Swapping side chains in a minibinder against a ferric siderophore reductase domain protein

The target is a ferric siderophore reductase C-terminal domain-containing protein from Paenibacillus.

Target sequence: MALDYAVLAQYGGIHTKPSSESVRDISLLELIRPEYGKPWLEIYQRHLQAETTGVAAVYVMHTVRGLLAAAHYMVSRCGTYVDLSLTNLSIQMQLNDSGAPQLSFVLHKTEERELVNHGDAAERRQMLEQFYVRTLGPIIEGLAAAGRVPVLALWKQLPGILIYYVNLFKEGLSCGEQDLVEYLTADLEAVQGFSSDVFNLRKNPFDVEPVYLENPLNAEEPFRMKDACCEFYRVSDGKNRKCFTCPRMTAEERNARAEEMRGTVTI

Starting minibinder sequence: MTLRQLKKIIEIPRDANQKYLKIQKDPEIKKEAKDLFASFLRKADETIKNGGDPDDYEHLVEHYLLDFGEIRKK

Predicted structure:
């Protein structure tokens, strides 16, 4: 199974060549160290016009989720992987035409390796556990420290989007690839069953009961409430508007937003 | 909103096209609102093509609601 680097770029935000237009780079090894990570996060905060460095830390997780997508794509679907360790990745920061920052990853070494047995669920689980412990964990701990936000708030950015990526990767499979559908499913379930020690938390943040909200536009398609706020309303682009699925939204606020949504089909 | 929900609104070309045409032909809808809806559908399609990130879609919806509300005030 060959890796598709277009998938890594599109869903992972992972590129094999640095951009000449990056305004600020940081290696992941530097990011997790306070003397390098905190100044970099403050630069990102200024470009975002985020209310706090903590809001900026949550926003970095919007890019970090791409590593999660890449790990599950490579392990579950491909059986071929590139090194996603802290030593092999950097974040680059580009500014779009409006001055808004956009983060992506640069992969330094592209040596591909294969699982010994792609069908072996224990091998896939071990590969994923190493990624969660040795890559995601340190990034999240470093961002939480630099941004002065709870570690759990950063982990909670991931459970909903993981389900989304897994379903996306299943939908891309053909009729002859049912075993890969089973691997994607089994590996999602494995992550949801990880010991809380993997996360250095009291409870596995992926072992969570989803809360569903009525979709004002289609009662047959409920929305999953976010497990933690994405902080969109606290950056300039968010215009002080909470997302409909925001857990900070009161019932009154959500009902008013539902009426706004319904009203767009009546004028 | 999930990718499946987004697909139902935008990737079902016949249903999406029918909704677009119905709105564009309605003389009671302001031109600015028609233009905003057309722009929203185009951006939603771009979101799907760029991986269909549900947060990107939800943020797009919030911008649409804000702009729509401003048109309604006029």
């Amino acid at each position: 199974m060959a890796l598709d680097y277009a998938v890594l770029a599109q869903y992972g935000g992972i590129h094999t060549k640095p951009s000449s237009e990056s305004v600020r780079d940081i290696s992941l090894l530097e990011l997790i160290r306070p003397e390098y990570g905190k100044p970099w996060l403050e630069i990102y905060q200024r470009h975002l016009q985020a209310e706090t460095t903590g809001v900026a830390a949550v926003y970095v997780m919007h890019t970090v989720r791409g590593l999660l997508a890449a790990a599950h794509y490579m392990v579950s679907r491909c059986g071929t992987y590139v090194d996603l360790s802290l030593t092999n990745l950097s974040i680059q920061m580009q500014l779009n035409d409006s001055g808004a920052p956009q983060l992506s990853f640069v992969l330094h070494k592209t040596e591909e390796r294969e699982l010994v047995n792609h069908g072996d669920a224990a091998e896939r689980r071990q590969m994923l556990e190493q990624f969660y412990v040795r890559t995601l964990g340190p990034i999240i701990e470093g961002l939480a420290a630099a941004g002065r936000v709870p570690v759990l708030a950063l982990w909670k950015q991931l459970p909903g989007i993981l389900i989304y990526y897994v379903n996306l990767f299943k939908e891309g499979l053909s009729c002859g690839e049912q075993d890969l559908v089973e691997y994607l499913t089994a590996d999602l379930e494995a992550v949801q069953g990880f010991s809380s020690d993997v996360f250095n938390l009291r409870k596995n943040p992926f072992d969570v009961e989803p809360v569903y909200l009525e979709n004002p536009l289609n009662a047959e398609e409920p929305f999953r409430m976010k497990d933690a706020c994405c902080e969109f309303y606290r950056v300039s682009d968010g215009k002080n508007r909470k997302c409909f699925t925001c857990p900070r939204m009161t019932a009154e606020e959500r009902n008013a937003r539902a009426e706004e949504m319904r009203g767009t089909v009546t004028i | 909103m999930t990718l499946r929900q987004l697909k139902k609104i935008i990737e079902i070309p016949r249903d999406a096209n029918q909704k677009y045409l119905k709105i564009q032909k309605d003389p009671e809808i302001k031109k600015e609102a028609k233009d905003l809806f057309a722009s929203f559908l185009r951006k939603a399609d771009e979101t799907i093509k760029n991986g269909g990130d549900p947060d990107d879609y939800e943020h797009l919806v919030e911008h649409y609601l804000l702009d729509f509300g401003e048109i309604r005030k006029k």

Every structure and binding effect described here is predicted by computation, and none is measured in a laboratory.

1. In the binder's third helix, Glu62 forms salt bridges with the target's Arg241 and Arg257 and rests against its Phe232. Would the p.Glu62Tyr variant be predicted to bind weaker than the starting design, or stronger? Much weaker, most likely. The binder no longer finds a reliable position on the target. Tyrosine is bulky and neutral, so it probably cannot stand in for a carboxylate beside these arginines. The starting design remains the running best.

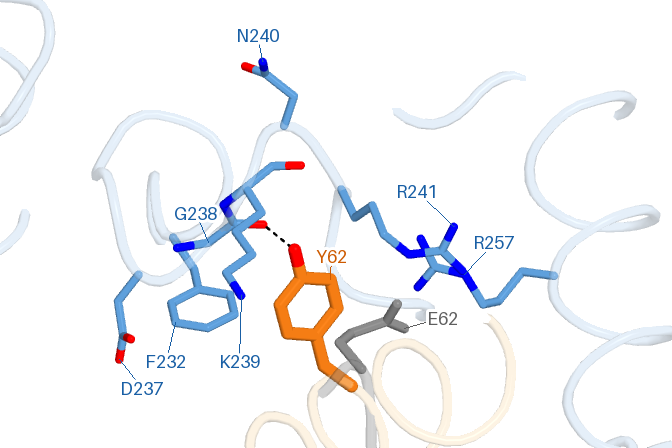
The p.Glu62Tyr swap near the target's Phe232, Arg241 and Arg257, with the old side chain gray, the new one orange and target residues blue. In every panel, a dashed line is a polar contact in that particular model; a bond that most other predictions lack is treated as absent in the text.

2. The binder's Asp53, in the loop before the third helix, makes a salt bridge with the target's Arg65. Does p.Asp53Leu weaken or strengthen predicted binding? It strengthens it. Leucine settles against the target's Ile161, Tyr164 and Tyr165. The binder shifts, bringing its Ile12 and Ala16 onto the target's Val265, while its Glu62 lets go of the target's Arg241. Covering a greasy, aromatic patch appears to be worth more than the lost charge pairs. This candidate becomes the running best.

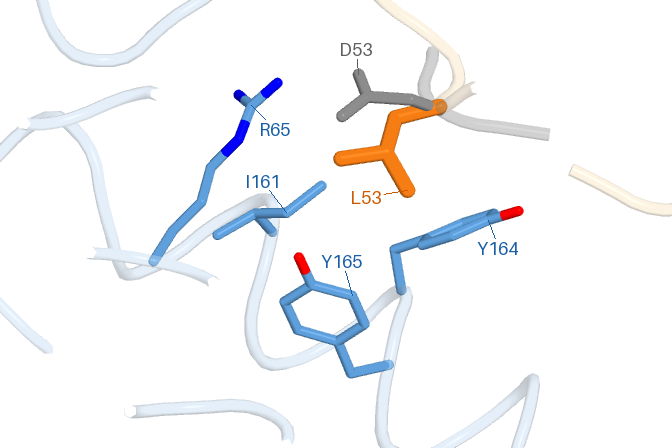
The p.Asp53Leu swap with the target's Arg65, Ile161, Tyr164 and Tyr165.

3. In the binder's third helix, Asp55 pairs with the target's Arg65 and Lys226, and Phe68 lies against the target's Thr264. Does p.Asp55Arg/p.Phe68Leu reduce the binder's predicted affinity? Yes, it reduces it. The binder moves, and its Leu68 reaches the target's Thr264, Thr266 and Ile267. Its Arg55 touches the target's Ile161, Tyr164 and Lys226, but loses the salt bridges and sits near the like-charged Arg224. Reversing a charge in such positive surroundings is a plausible cause, though the swaps cannot be judged separately. Neither is kept.

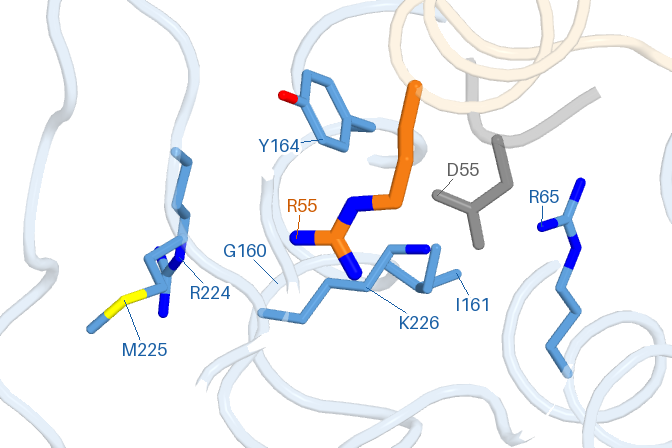
The p.Asp55Arg swap with the target's Arg65, Ile161, Tyr164, Arg224 and Lys226.

4. Asp67, also in the binder's third helix, forms a salt bridge with the target's Arg241. Would p.Asp67Glu be expected to bind weaker than the running best, or stronger? Weaker, most likely. Glutamate keeps the charge but makes no lasting contact. In the shifted complex, the binder's Glu62 pairs with that arginine, and its first helix loses contacts with the target's Leu217 and Val265. Side-chain length seems to matter here as well as charge, and aspartate stays.

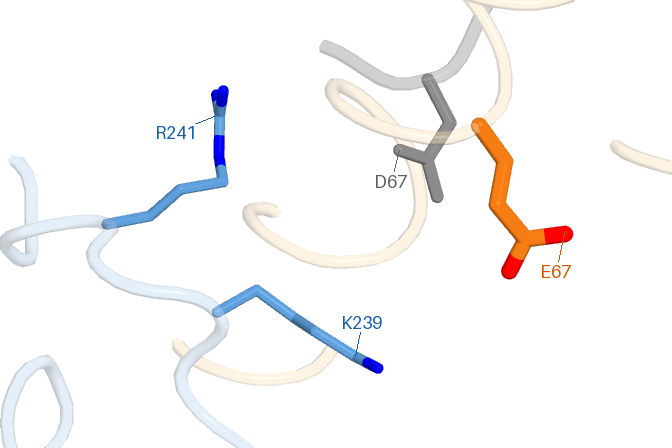
The p.Asp67Glu swap with the target's Lys239 and Arg241.

5. The ring of the binder's Phe68 leans on the target's Thr264. Does p.Phe68Ser weaken or strengthen binding in the prediction? It weakens it. Serine only grazes the threonine, and the binder's Ile12 and Ala16 slip off the target's Val265. A small polar side chain probably leaves bare the surface that the ring covered. The swap is dropped.

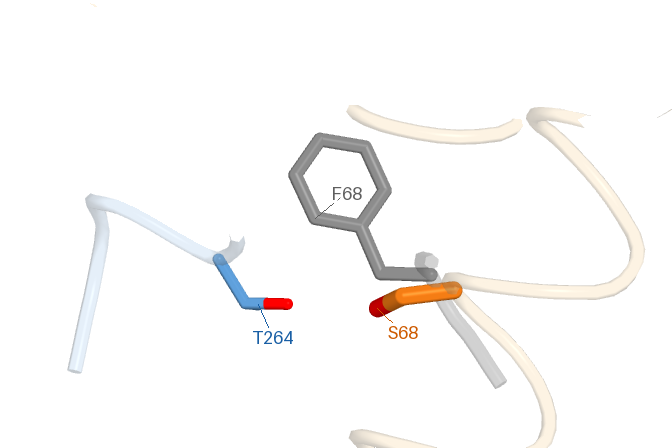
The p.Phe68Ser swap beside the target's Thr264.

6. The same Phe68, touching the target's Thr264, lies within the binder's third helix. Does p.Phe68Pro reduce the expected affinity? Yes, sharply. No trustworthy bound arrangement emerges. Proline removes the ring, as serine does, but also lacks the backbone NH that a helix uses for hydrogen bonding, which may explain the heavier loss. Phenylalanine stays.

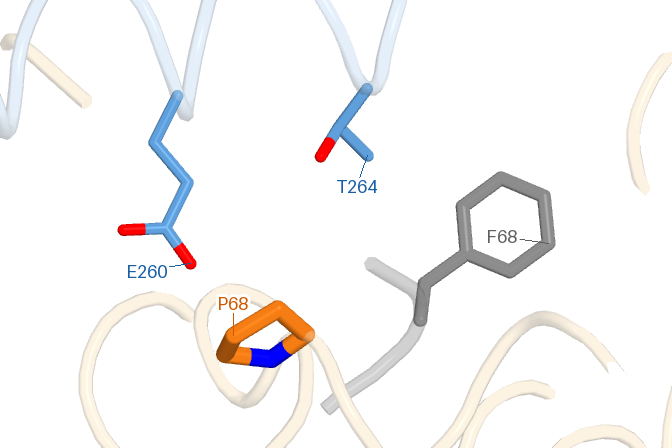
The p.Phe68Pro variant laid onto the earlier design's pose, with the target's Glu260 and Thr264.

7. The binder's Leu66 nestles against the target's Arg241, Arg257 and Glu260. Farther along that helix, Arg72 hydrogen-bonds to the backbone of the target's Gly263, Thr264 and Thr266. Would p.Leu66Phe/p.Arg72Gln be predicted to bind weaker than the running best, or stronger? Weaker, most likely. The binder repositions, with its Phe66 against the target's Lys239 and Arg241 and its Gln72 holding nothing consistently. Glutamine may be too short to replace arginine's backbone bonds, but the larger ring at 66 could also be responsible. Both swaps are left behind.

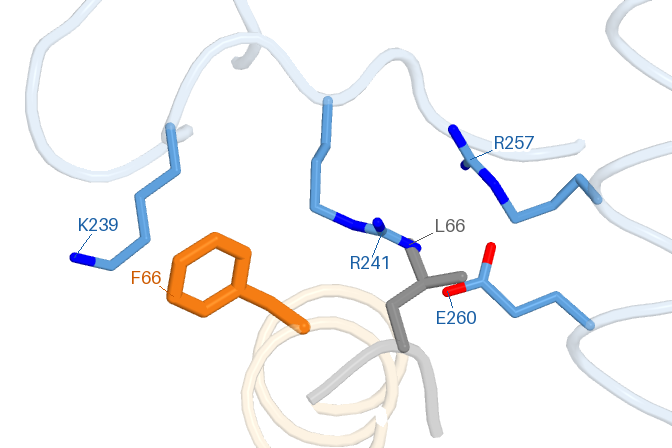
The p.Leu66Phe swap with the target's Lys239, Arg241, Arg257 and Glu260.

8. Lys19, in the binder's first helix, brushes the target's Ile267, while the binder's Leu66 meets the target's Arg241, Arg257 and Glu260. Does p.Lys19Arg/p.Leu66Val weaken or strengthen modelled binding? It weakens it greatly. The binder's Arg19 only skims the target's Thr264 and Val265, and of leucine's partners Val66 keeps just Arg241. Valine is shorter and less comfortable in a helix, which may contribute, although neither swap is tested alone. The running best is unchanged.

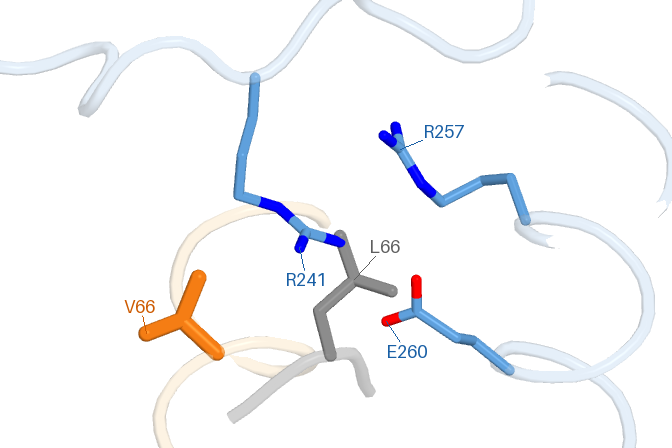
The p.Leu66Val swap with the target's Arg241, Arg257 and Glu260.

9. Pro54 opens the binder's third helix and sits against the target's Tyr164. Does p.Pro54Glu reduce the predicted affinity? Yes, by a wide margin. The binder's placement becomes uncertain. Proline suits the start of a helix and offers a nonpolar face to an aromatic ring, and a flexible, charged glutamate probably gives up that fit. Proline is retained.

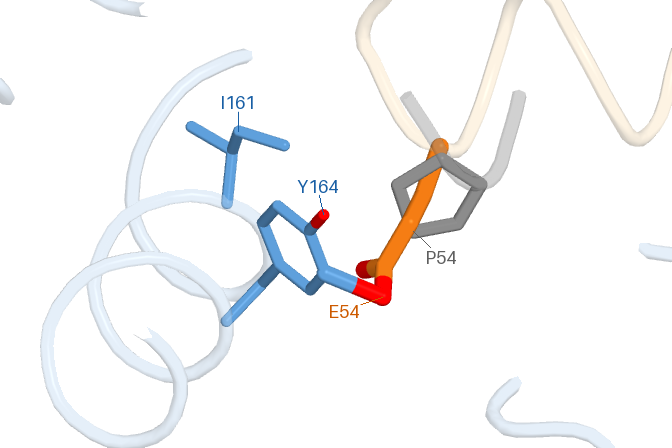
The p.Pro54Glu swap with the target's Ile161 and Tyr164.

10. Ile23, in the binder's first helix, lightly touches the target's Ile267, and the binder's Leu53 covers the target's Ile161, Tyr164 and Tyr165. Would p.Ile23Phe/p.Leu53Ile be expected to bind weaker than the running best, or stronger? Probably neither; the two are roughly equal. The binder's Phe23 finds no regular partner. Its Ile53 covers the same patch and also meets the target's Arg65, which loses its salt bridge to the binder's Asp55. Position 53 seems to accept either branched hydrophobic side chain, though the swaps could offset each other. The running best stays.

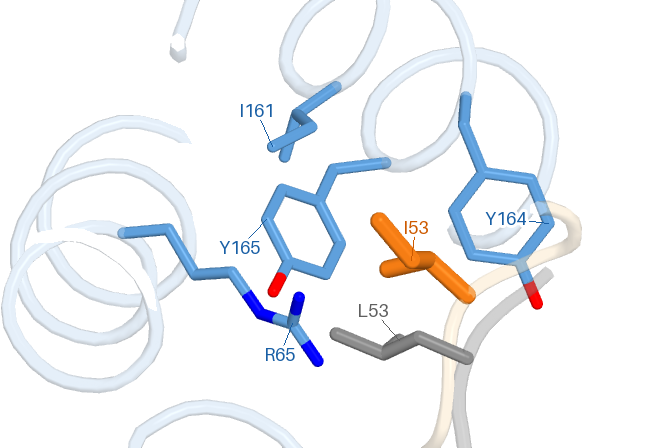
The p.Leu53Ile swap with the target's Arg65, Ile161, Tyr164 and Tyr165.

11. Leu65, in the binder's third helix, fits against the target's Leu217, Met261 and Thr264, and its backbone hydrogen-bonds to that threonine. Does p.Leu65Phe weaken or strengthen computed binding? It weakens it severely. The ring contacts the target's Leu217, Thr264 and Val265, but the Met261 contact and the hydrogen bond are gone. Both side chains are hydrophobic, so the trouble is probably shape, with the broad ring unable to sit where leucine does. Leucine stays.

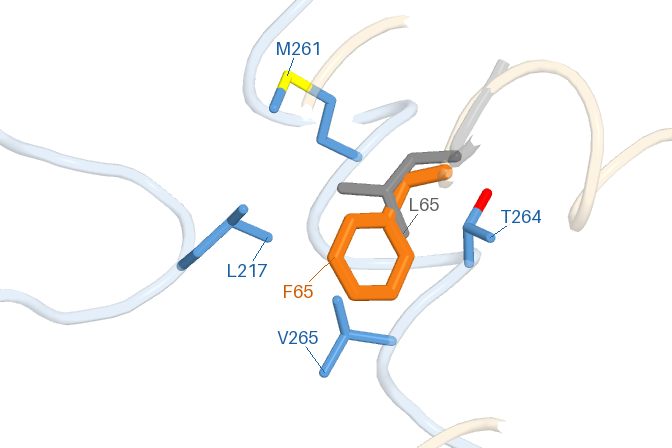
The p.Leu65Phe swap with the target's Leu217, Met261, Thr264 and Val265.

12. Glu70, late in the binder's third helix, lies near the target's Glu260, which carries the same charge. Does p.Glu70Leu reduce the predicted affinity? Yes, and by a lot. The candidate has no dependable binding position. Removing a repulsion might be expected to help, and the contacts do not explain why it fails to. The swap is discarded.

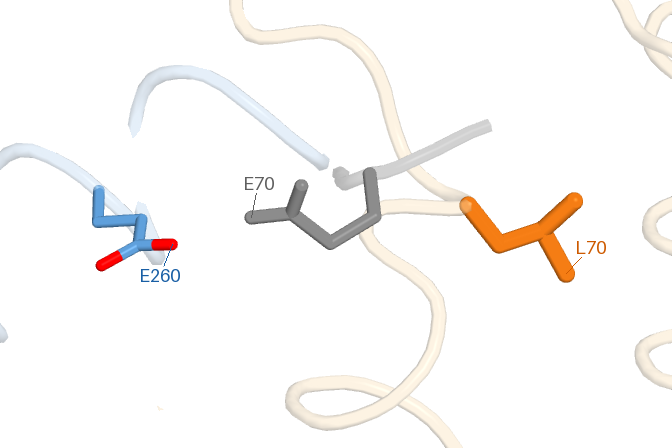
The p.Glu70Leu variant laid onto the earlier design's pose, with the target's Glu260.

13. Neither Pro13 in the binder's first helix nor Ala44 in its second makes steady contact with the target. Would p.Pro13Leu/p.Ala44Ser be predicted to bind weaker than the running best, or stronger? Stronger, most likely. The binder's Leu13 just reaches the target's Val265, and Ser44 still has no partner. Elsewhere, the binder's Thr2, Lys8 and Ile9 gain contacts with the target's Tyr164, Glu221 and Phe223, respectively, while its Ile12 leaves the target's Leu217 and Val265 and its Leu53 leaves Tyr164. Removing a proline may let the first helix seat better, but neither swap can be credited alone. Both enter the new running best.

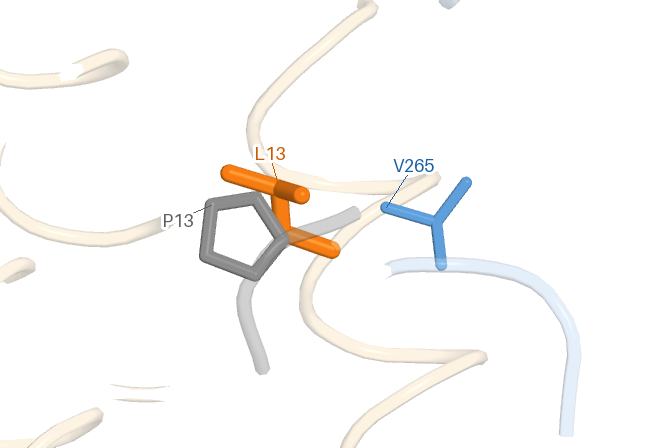
The p.Pro13Leu swap beside the target's Val265.

14. Gly51, in the loop after the binder's second helix, makes glancing contact with the target's Gln10 and Tyr11. Does p.Gly51Gln weaken or strengthen predicted binding? It weakens it drastically. The complex can no longer be modelled with confidence. Glycine permits backbone angles that other residues resist, so the loop may need that freedom, or may lack room for a side chain. Glycine stays.

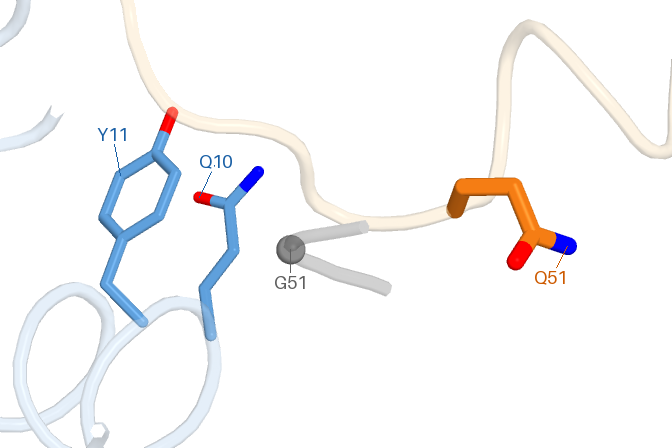
The p.Gly51Gln variant laid onto the earlier design's pose, with the target's Gln10 and Tyr11.

15. Gln18, in the binder's first helix, has no regular contact with the target. Does p.Gln18Glu reduce the expected affinity? No, it leaves it about as it is. Glutamate finds no partner either, so the added charge is probably too far from the target to matter. The swap is not carried forward.

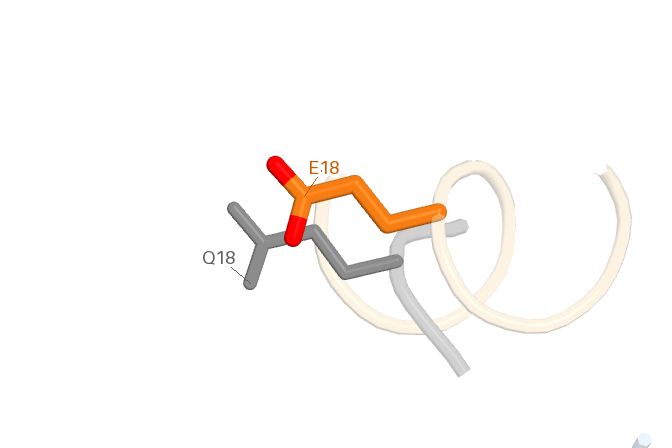
The p.Gln18Glu swap, with no target residue close enough to be drawn.

16. Tyr20, in the binder's first helix, grazes the target's Ile267, and the binder's Gly51 brushes the target's Gln10 and Tyr11. Would p.Tyr20Asn/p.Gly51Phe be predicted to bind weaker than the running best, or stronger? Far weaker, most likely. Again no convincing complex emerges. Since replacing Gly51 with glutamine has this effect by itself, losing glycine is the likelier cause, though asparagine at 20 may add to it. Neither swap is kept.

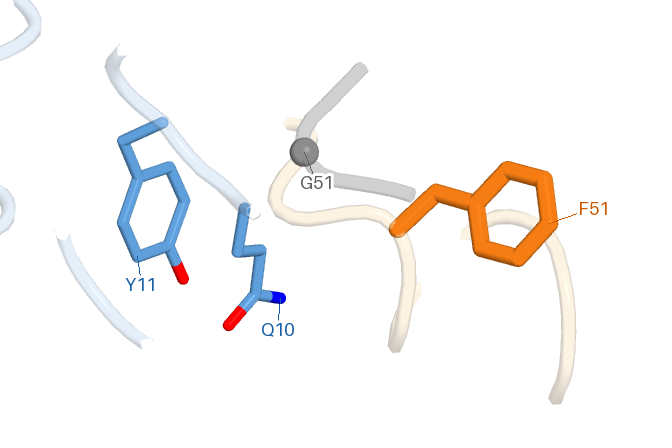
The p.Gly51Phe swap, with the variant laid onto the earlier design's pose beside the target's Gln10 and Tyr11.

17. Tyr57, in the binder's third helix, lightly touches the target's Tyr164. Does p.Tyr57Phe weaken or strengthen modelled binding? Neither; it is about steady. Phenylalanine keeps the same faint contact, although the binder's Leu53 loses touch with the target's Ile161. The hydroxyl apparently contributes little, and the running best stands.

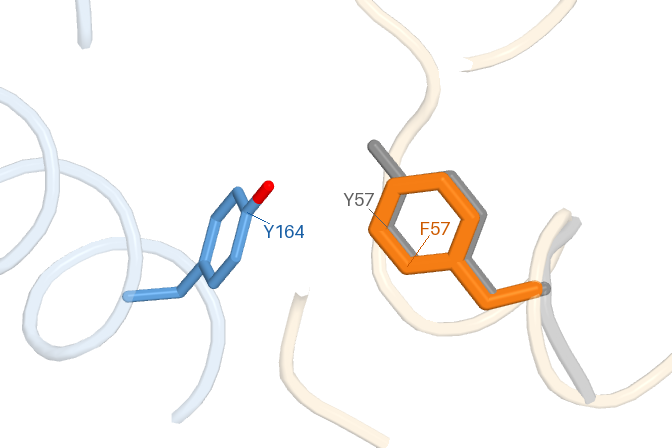
The p.Tyr57Phe swap beside the target's Tyr164.

The best design overall is candidate 13, which carries p.Pro13Leu/p.Ala44Ser/p.Asp53Leu. It has a confidently modelled interface and is predicted to bind far better than the starting design.

Final sequence: MTLRQLKKIIEILRDANQKYLKIQKDPEIKKEAKDLFASFLRKSDETIKNGGLPDDYEHLVEHYLLDFGEIRKK

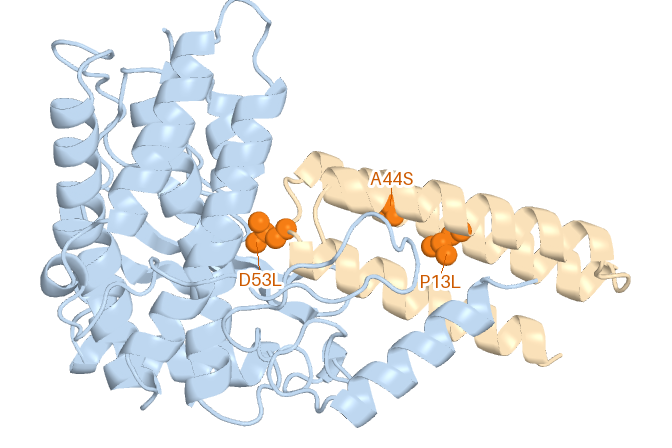
The whole final complex, with the target pale blue, the binder pale orange and the side chains changed by p.Pro13Leu/p.Ala44Ser/p.Asp53Leu as orange spheres.

What, then, does this target want from a binder? The predictions favor a branched hydrophobic side chain at binder position 53 and proline at 54, which together cover the target's Ile161, Tyr164 and Tyr165, with glycine at 51 in the loop leading to them. They favor acids along the third helix: the binder's Asp55 for the target's Arg65 and Lys226, and its Glu62 for the target's Arg257. The binder's Glu58, never swapped, also pairs with the target's Lys226. Aspartate is preferred to glutamate at 67, and Glu70 is worth keeping, though its role is unexplained.

Toward the end of that helix, the favored design has Leu65 against the target's Met261 and Thr264, Leu66 against its Arg241, Phe68 against its Thr264 and Ile267, and Arg72 bonding to the nearby target backbone. The first helix adds contacts around the target's Glu221, Phe223 and Val265, and the predictions favor Leu13 there together with Ser44 in the second helix. The evidence for binder positions 13, 44, 55, 66 and 72 comes only from paired swaps.

The predictions argue against a side chain at binder position 51, a charge in place of Pro54, an aromatic ring at 62 or 65, and serine or proline at 68. Conservative changes at 18 and 57 are predicted to make little difference.